# A nanobody interface on peptide deformylase

## The starting design and its pose

The starting design is a nanobody modelled against bacterial peptide deformylase, the enzyme that removes the formyl group from newly made proteins. The structures are predictions, and every verdict on binding is computed from them rather than measured.

Target sequence: MKVLTTPHPFLRHTAKPINQLTTKTIREALQMIDTLKQARDPEGVGLAATQVGLDKRIFILLKPDKQATIYINPQIITTSKLTTSQKYPQDQDRPLEGCLSIPRIWGFVDRPYRIKARYQTFNSDQSNPTLTTVTKTLEGFRAIAFQHETDHLNGILFTDHILKQNGTILKETPSGLQPIKPELLLS

Starting nanobody: EVQLVESGGGLVQPGGSLRLSCAASGRIPNIFAMGWFRQAPGQEREFVALIEWPEGNTDYSDSAKGRFTISRDNAKNTVYLQMNSLKPEDTGVYFCAALRGILAFTRYWGQGTQVTVSS

Structure prediction before any mutation:
């Protein structure tokens, strides 16, 4: 699949819930996993369906060992008062968000550190897979990842949060990450 | 440009041990993880071990579990791989990697250090 980049208008779509797990939906999820595994410069950890032009509430997260988890109809049930900027007060330790749809752009987003998440998933190795519901408390990187990818399904980019928070947009250059003026950002 | 420098490779007998080190030549801010990959002749580079920042969660390949231990020194931006009970199948070039960012990341590679397990 082709990863869409800013300012492509489909990145602003609100994806539709999946009511039935079809053979087409299973195939699309597998194609998203393959697309995520093949991403280079930058490499990818997360991919939402809207980033590949699919109007479905699906995202994929990839573990360092290349195992993927499929998230369907994700919901954030509750959020902590504790935020990531409070948990990681020094910028050098703070998780730095990037996105395959906004190449060369990085930034810190202040988010709830802990969330209660609900989603559906399926095991693609089964001959007749069905959706199962998972409810889980997530913290730190995993909470950030779930929130970032859920935002994509609502047409929200991580840079939107940075601008609302009066944060810094960083651009990758040969000499490292450099602040840029918000006016230079494609959204 | 960031450079990763590996050391500690060499020739050992089966059942022996080695400790690999990887140091960054400059600061790499916002590292999500650092780790080790290896490449045997005629094969693709494969995952060995990873340690996450700042929580220190570790992950190992099936072949490394129980024999290898990854650790770090945050003050020096250095990671270590303690390799015990080495086998001829562990022979290869061991590359250090650093991953910057989350959801998408930039990967930095070292030049590699040779590990040879042979009698």
């Amino acid at each position: 699949m082709k990863v869409l980049t800013t300012p492509h208008p489909f990145l602003r779509h609100t994806a539709k819930p999946i009511n039935q797990l079809t053979t087409k939906t299973i195939r699309e999820a597998l194609q998203m996993i393959d697309t995520l595994k093949q991403a280079r410069d930058p490499e990818g950890v997360g991919l939402a369906a809207t980033q590949v032009g699919l109007d479905k509430r699906i995202f994929i997260l990839l573990k360092p060992d290349k195992q993927a988890t499929i998230y369907i109809n994700p919901q954030i049930i509750t959020t902590s008062k504790l935020t990531t900027s409070q948990k990681y007060p020094q910028d050098q330790d703070r998780p730095l968000e990037g996105c395959l749809s906004i190449p060369r752009i990085w930034g810190f987003v202040d988010r709830p550190y802990r969330i209660k998440a609900r989603y559906q998933t399926f095991n693609s190795d089964q001959s007749n897979p069905t959706l199962t519901t998972v409810t889980k408390t997530l913290e730190g990187f995993r909470a950030i990842a779930f929130q970032h990818e859920t935002d994509h399904l609502n047409g929200i980019l991580f840079t939107d949060h940075i601008l609302k928070q009066n944060g810094t947009i960083l651009k990758e250059t040969p000499s490292g990450l450099q602040p840029i003026k918000p006016e230079l950002l494609l959204s | 440009e960031v450079q990763l420098v590996e050391s500690g490779g060499g020739l050992v007998q089966p059942g022996g041990s080695l400790r690999l080190s990887c140091a960054a030549s400059g600061r790499i801010p916002n590292i999500f993880a650092m780790g080790w990959f290896r490449q045997a002749p005629g094969q693709e580079r494969e995952f060995v071990a990873l340690i996450e920042w700042p929580e220190g969660n570790t992950d190992y390949s099936d072949s490394a579990k129980g024999r290898f231990t990854i650790s770090r020194d945050n003050a020096k931006n250095t990671v270590y791989l303690q390799m015990n009970s080495l086998k001829p199948e562990d022979t290869g070039v061991y590359f250090c990697a650093a991953l910057r960012g989350i959801l998408a990341f930039t990967r930095y590679w070292g030049q590699g250090t040779q590990v040879t397990v042979s009698s």

Residues are numbered sequentially along each chain, not by an antibody scheme. The binder's CDR3 lies in a cleft, where I102, L103 and F105 make backbone hydrogen bonds to target loops. The side chain of L103 rests against the target's helical A145, H148 and E149. In CDR1, N30 hydrogen-bonds to the target backbone at D91, Q92 and R94, while in CDR2, E52 forms a salt bridge with target R142.

Each round edits the template, meaning the best design so far. All edits are to the binder.

## The rim of the cleft

The first round, R100K in CDR3, is predicted to be neutral. Arginine forms a salt bridge with target E172 and lies against L177, whereas lysine only grazes target L96 and W106. Those arginine contacts thus appear dispensable, at least when the positive charge remains. The template is unchanged.

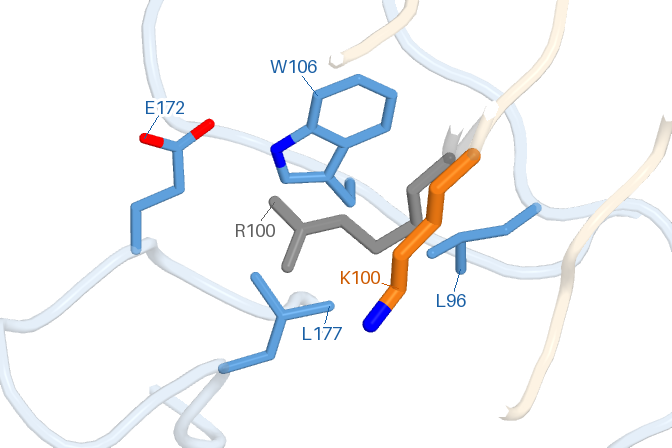
R100K beside target L96, W106, E172 and L177, with the old side chain in gray, the new one in orange and target residues in blue. In every panel, a dashed line is a polar contact in that particular model; the description keeps to bonds found in a majority of the models.

With R27L in CDR1 and A104H in CDR3, computed binding goes down. Leucine gives up the arginine's hydrogen bond to target Q92. Histidine keeps the alanine's contacts with target P42, G98 and C99, reaches L100 and W106, and hydrogen-bonds to the C99 backbone. Either edit could be responsible, and neither is kept.

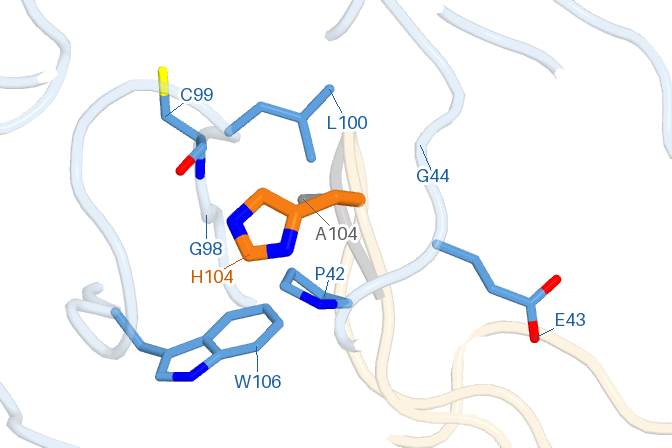
A104H with target P42, G98, C99, L100 and W106.

Pairing F32L in CDR1 with T106V in CDR3 leaves predicted binding about level. Leucine meets target F141 as phenylalanine does, and valine settles against target W106, which threonine only brushes. Both hydrophobic replacements seem tolerated, but the template stays.

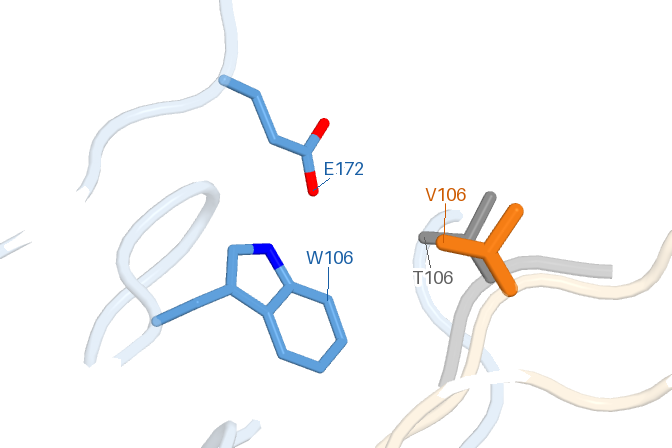
T106V near target W106 and E172.

E55D in CDR2 is predicted to be beneficial. Aspartate retains the hydrogen bond to target Y88 and also packs against that residue. An unfavorable approach between binder D59 and target D65 disappears as well. The shorter side chain may let the loop sit more snugly, and the edit enters the template.

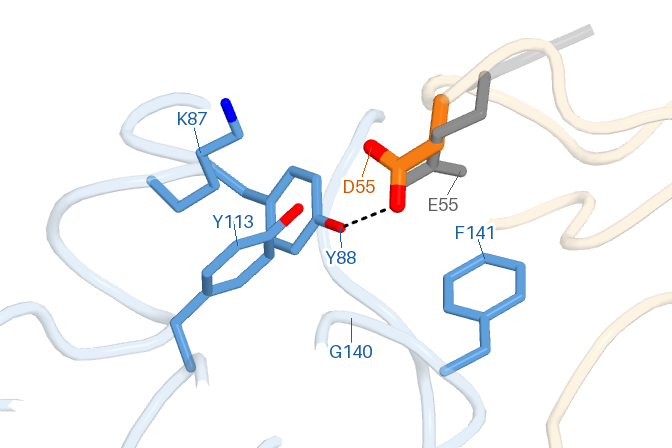
E55D with target K87, Y88 and Y113.

T106I has no appreciable effect on computed binding. Isoleucine lies against target W106 and E172, both scarcely reached by threonine, while binder D55 loses its hydrogen bond to target Y88. Added contact here brings no net gain, so threonine remains.

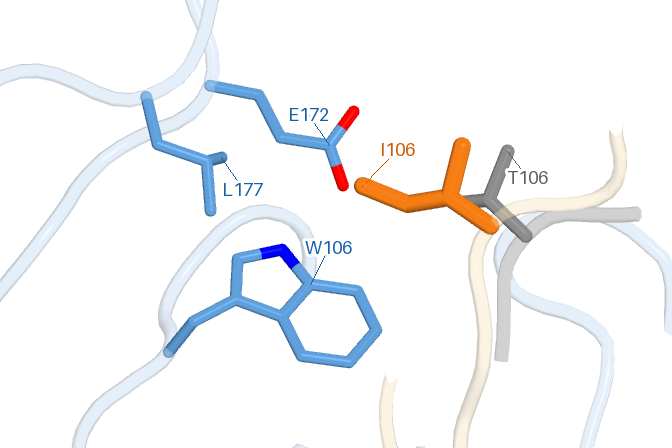
T106I beside target W106, E172 and L177.

## The CDR3 tip and the surface around target L96

L103F, at the CDR3 tip, is predicted to be strongly deleterious. Leucine makes backbone hydrogen bonds with target V45 and G46. Phenylalanine loses the G46 bond and the packing on E149, shifting toward E97 and I144. The pocket probably accommodates a rigid ring poorly, and the edit is dropped.

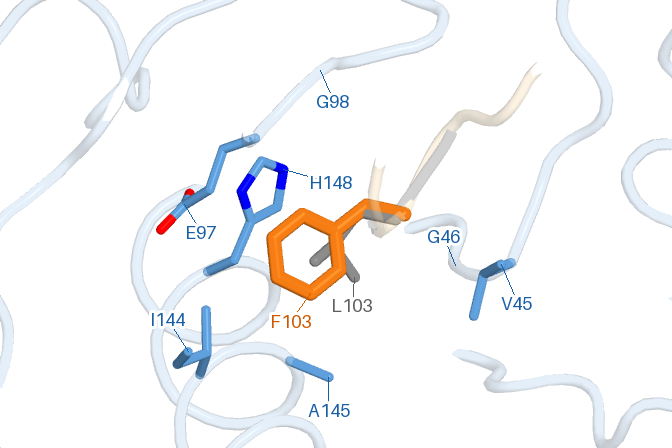
L103F among target V45, G46, E97, I144, A145 and H148.

Combining D55E with G101R in CDR3 sends computed binding sharply down. Glutamate hydrogen-bonds to target Y88 and Y113 but no longer packs on Y88. Where glycine hardly meets target L96 and W106, arginine presses on both, reaches L177 and pairs with E172, while binder R100 loses contact with L177. Reversing the earlier gain at 55 probably contributes, but the two effects are not separated. Both edits are discarded.

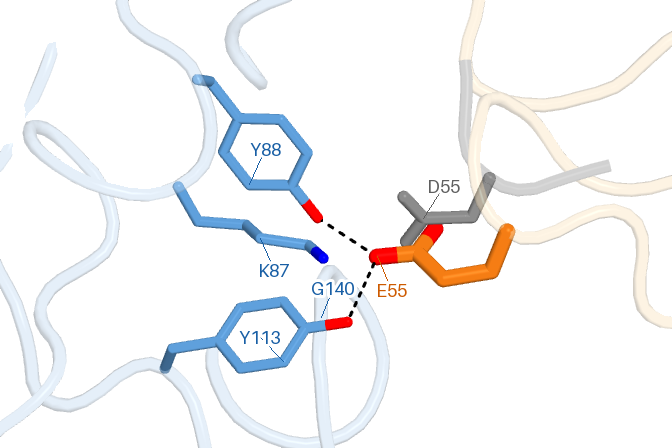
D55E with target K87, Y88 and Y113.

G101W alone is computed to be highly unfavorable. Tryptophan covers target L96, W106, E172 and L177, yet binder L103 loses its backbone bond to target G46 and its contact with E149. Bulk in place of glycine may distort the loop and unseat its tip. Glycine stays.

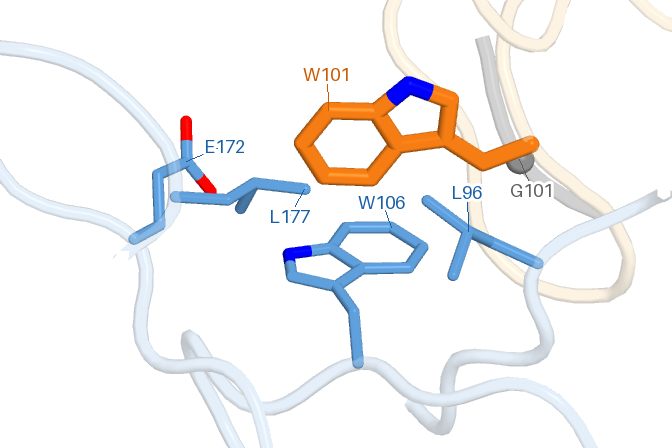
G101W against target L96, W106, E172 and L177.

N30F in CDR1 is predicted to boost binding. The asparagine's hydrogen bonds to the target backbone vanish, while phenylalanine keeps contact with target L96 and F108 and extends to L177. Covering this hydrophobic patch is plausibly worth more than polar bonds that water could also supply. F30 joins the template.

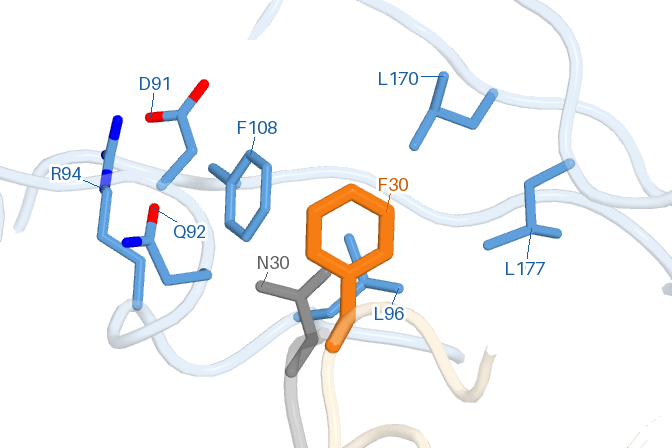
N30F with target D91, Q92, R94, L96, F108 and L177.

R100I is predicted to diminish binding greatly and is not retained. Isoleucine loses the salt bridge to target E172 and the packing on L177, only skimming W106. Since lysine loses the same contacts without penalty, they cannot readily explain the drop. A positive charge or a flexible, unbranched side chain may be what matters.

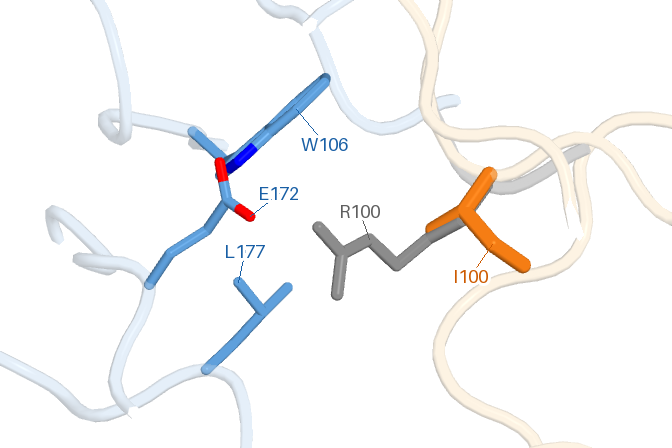
R100I near target W106, E172 and L177.

## The helical pocket and its flanking loops

Together, F32Y and L103I are predicted to be neutral. Tyrosine preserves the contact with target F141. Isoleucine maintains the backbone bonds to target V45 and G46 and trades packing on E149 for I144. A similarly sized aliphatic residue evidently fits, although the template does not change.

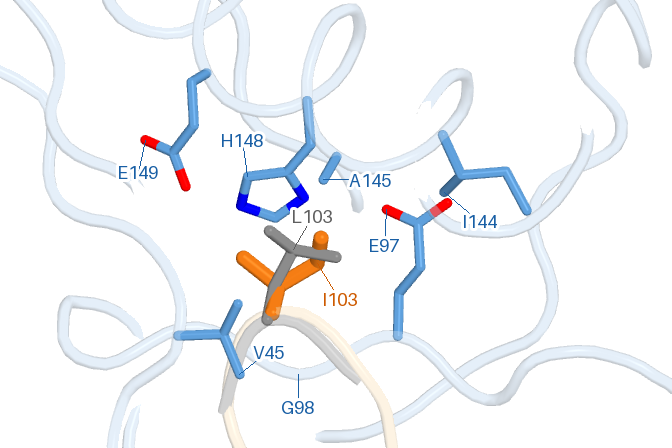
L103I with target V45, I144, A145, H148 and E149.

Computed binding falls steeply with L103Y. Tyrosine keeps both of the leucine's backbone bonds, adds hydrogen bonds to target G46, Q51 and E149, and reaches C99 and H152, though it leaves A145. Both aromatic replacements fare badly, which suggests a problem of size or shape that polar contacts cannot offset. The edit is set aside.

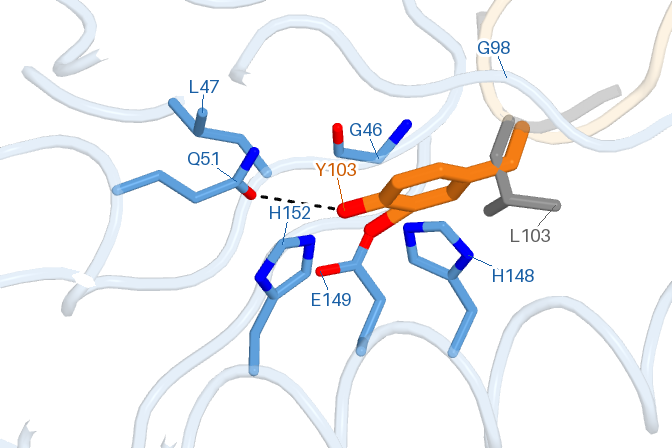
L103Y among target G46, Q51, H148, E149 and H152.

P29S in CDR1, combined with L103I, is computed to be favorable. Neither proline nor serine makes lasting contact with the target. Isoleucine again moves from target E149 toward I144, this time without the G46 bond. Binder F32 gains contact with target D93, R94 and P95, while binder R100 lets go of target E172 and L177. Removing proline may let CDR1 settle differently, but neither edit is tested alone. Both pass into the template.

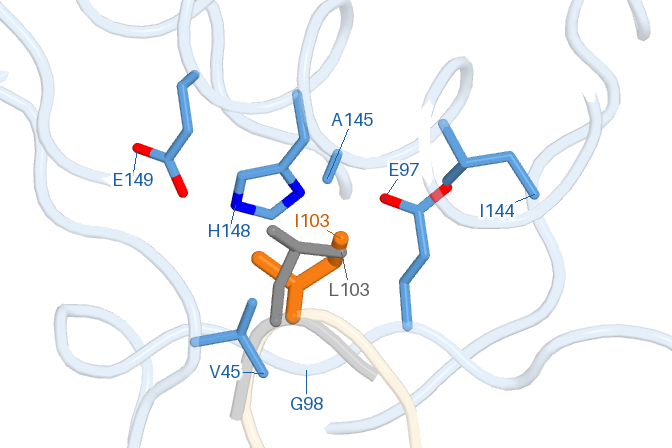
L103I beside target V45, E97, I144, A145 and H148.

F30L with G101D is predicted to be severely deleterious. The edits replace the ring lying on target L96, F108 and L177 and put a charge where glycine sits beside L96 and W106. No reliable binding pose emerges, so contacts cannot explain the loss or apportion it. The template stands.

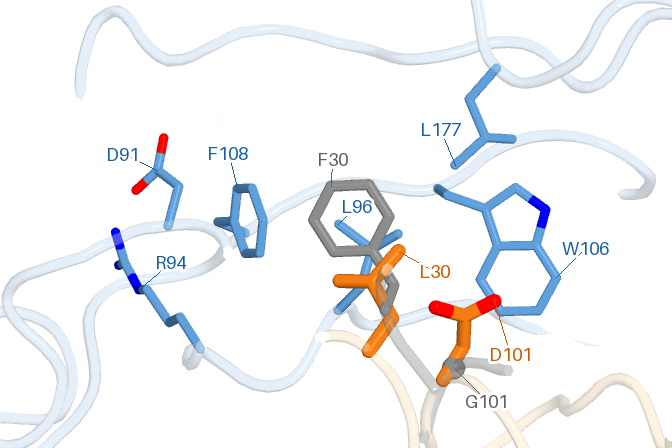
F30L and G101D with target L96, W106, F108 and L177.

Under A104R, computed binding goes down. Arginine retains the alanine's contacts, extends to the target's L100, P103 and W106, hydrogen-bonds to the target's I102 backbone and forms a salt bridge with E172. Meanwhile, binder F32 loses target D93 and binder F105 loses target G44. Accommodating the long side chain may disturb the wider fit, and alanine is kept.

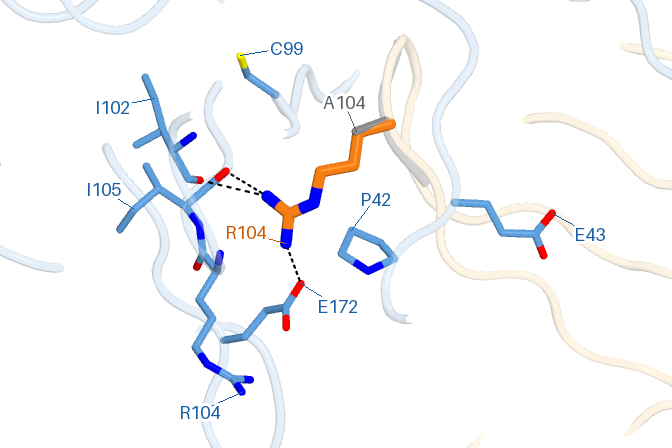
A104R with the target's P42, C99, I102 and E172.

I102R in CDR3 is computed to be unfavorable and is not adopted. The backbone bonds to target L96 and G98 survive, but arginine loses the isoleucine's packing on E97 and I144. Binder F32 also withdraws from target D93, R94 and P95. A charged group probably suits this largely nonpolar recess poorly.

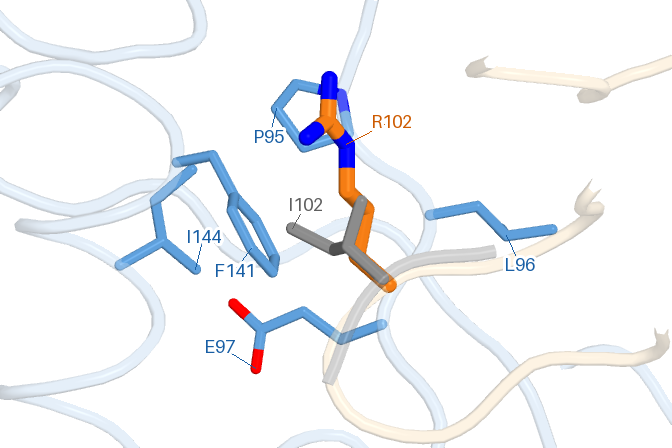
I102R among target P95, L96, E97, F141 and I144.

## What the target wants from a binder

The best design carries P29S, N30F, E55D and L103I, and is predicted to bind far better than the starting nanobody, with a confidently modelled interface.

Final nanobody: EVQLVESGGGLVQPGGSLRLSCAASGRISFIFAMGWFRQAPGQEREFVALIEWPDGNTDYSDSAKGRFTISRDNAKNTVYLQMNSLKPEDTGVYFCAALRGIIAFTRYWGQGTQVTVSS

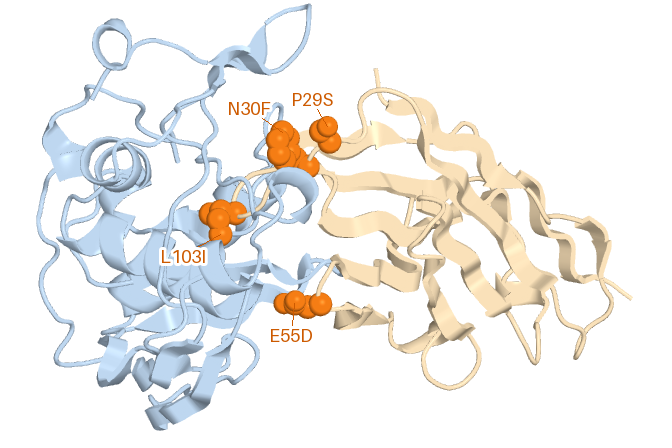
The final complex, with the target in pale blue, the binder in pale orange and side chains that differ from the start as orange spheres.

The predictions favor a compact CDR3 tip that hydrogen-bonds to the target backbone. Binder position 102 suits isoleucine against target P95, F141 and I144, and position 103 suits leucine or isoleucine against target A145 and H148. On either side, glycine at 101 and alanine at 104 are preferred to the larger residues tried.

Around the cleft, the predictions favor phenylalanine at binder position 30 on the target's L96, F108 and L177 patch, aspartate at 55 against target Y88, and arginine or lysine at 100. Serine at 29 is supported only in combination with I103, and positions 32 and 106 appear tolerant of the hydrophobic residues tried. The binder's E52 and R107 form salt bridges with target R142 and E43, but their importance is untested.

The changes to avoid, by these predictions, are aromatic rings at 103, bulk at 101, arginine at 102 or 104, and isoleucine at 100. Several of these add contacts while computed binding falls, so fitting the cleft seems to matter more than touching more of it.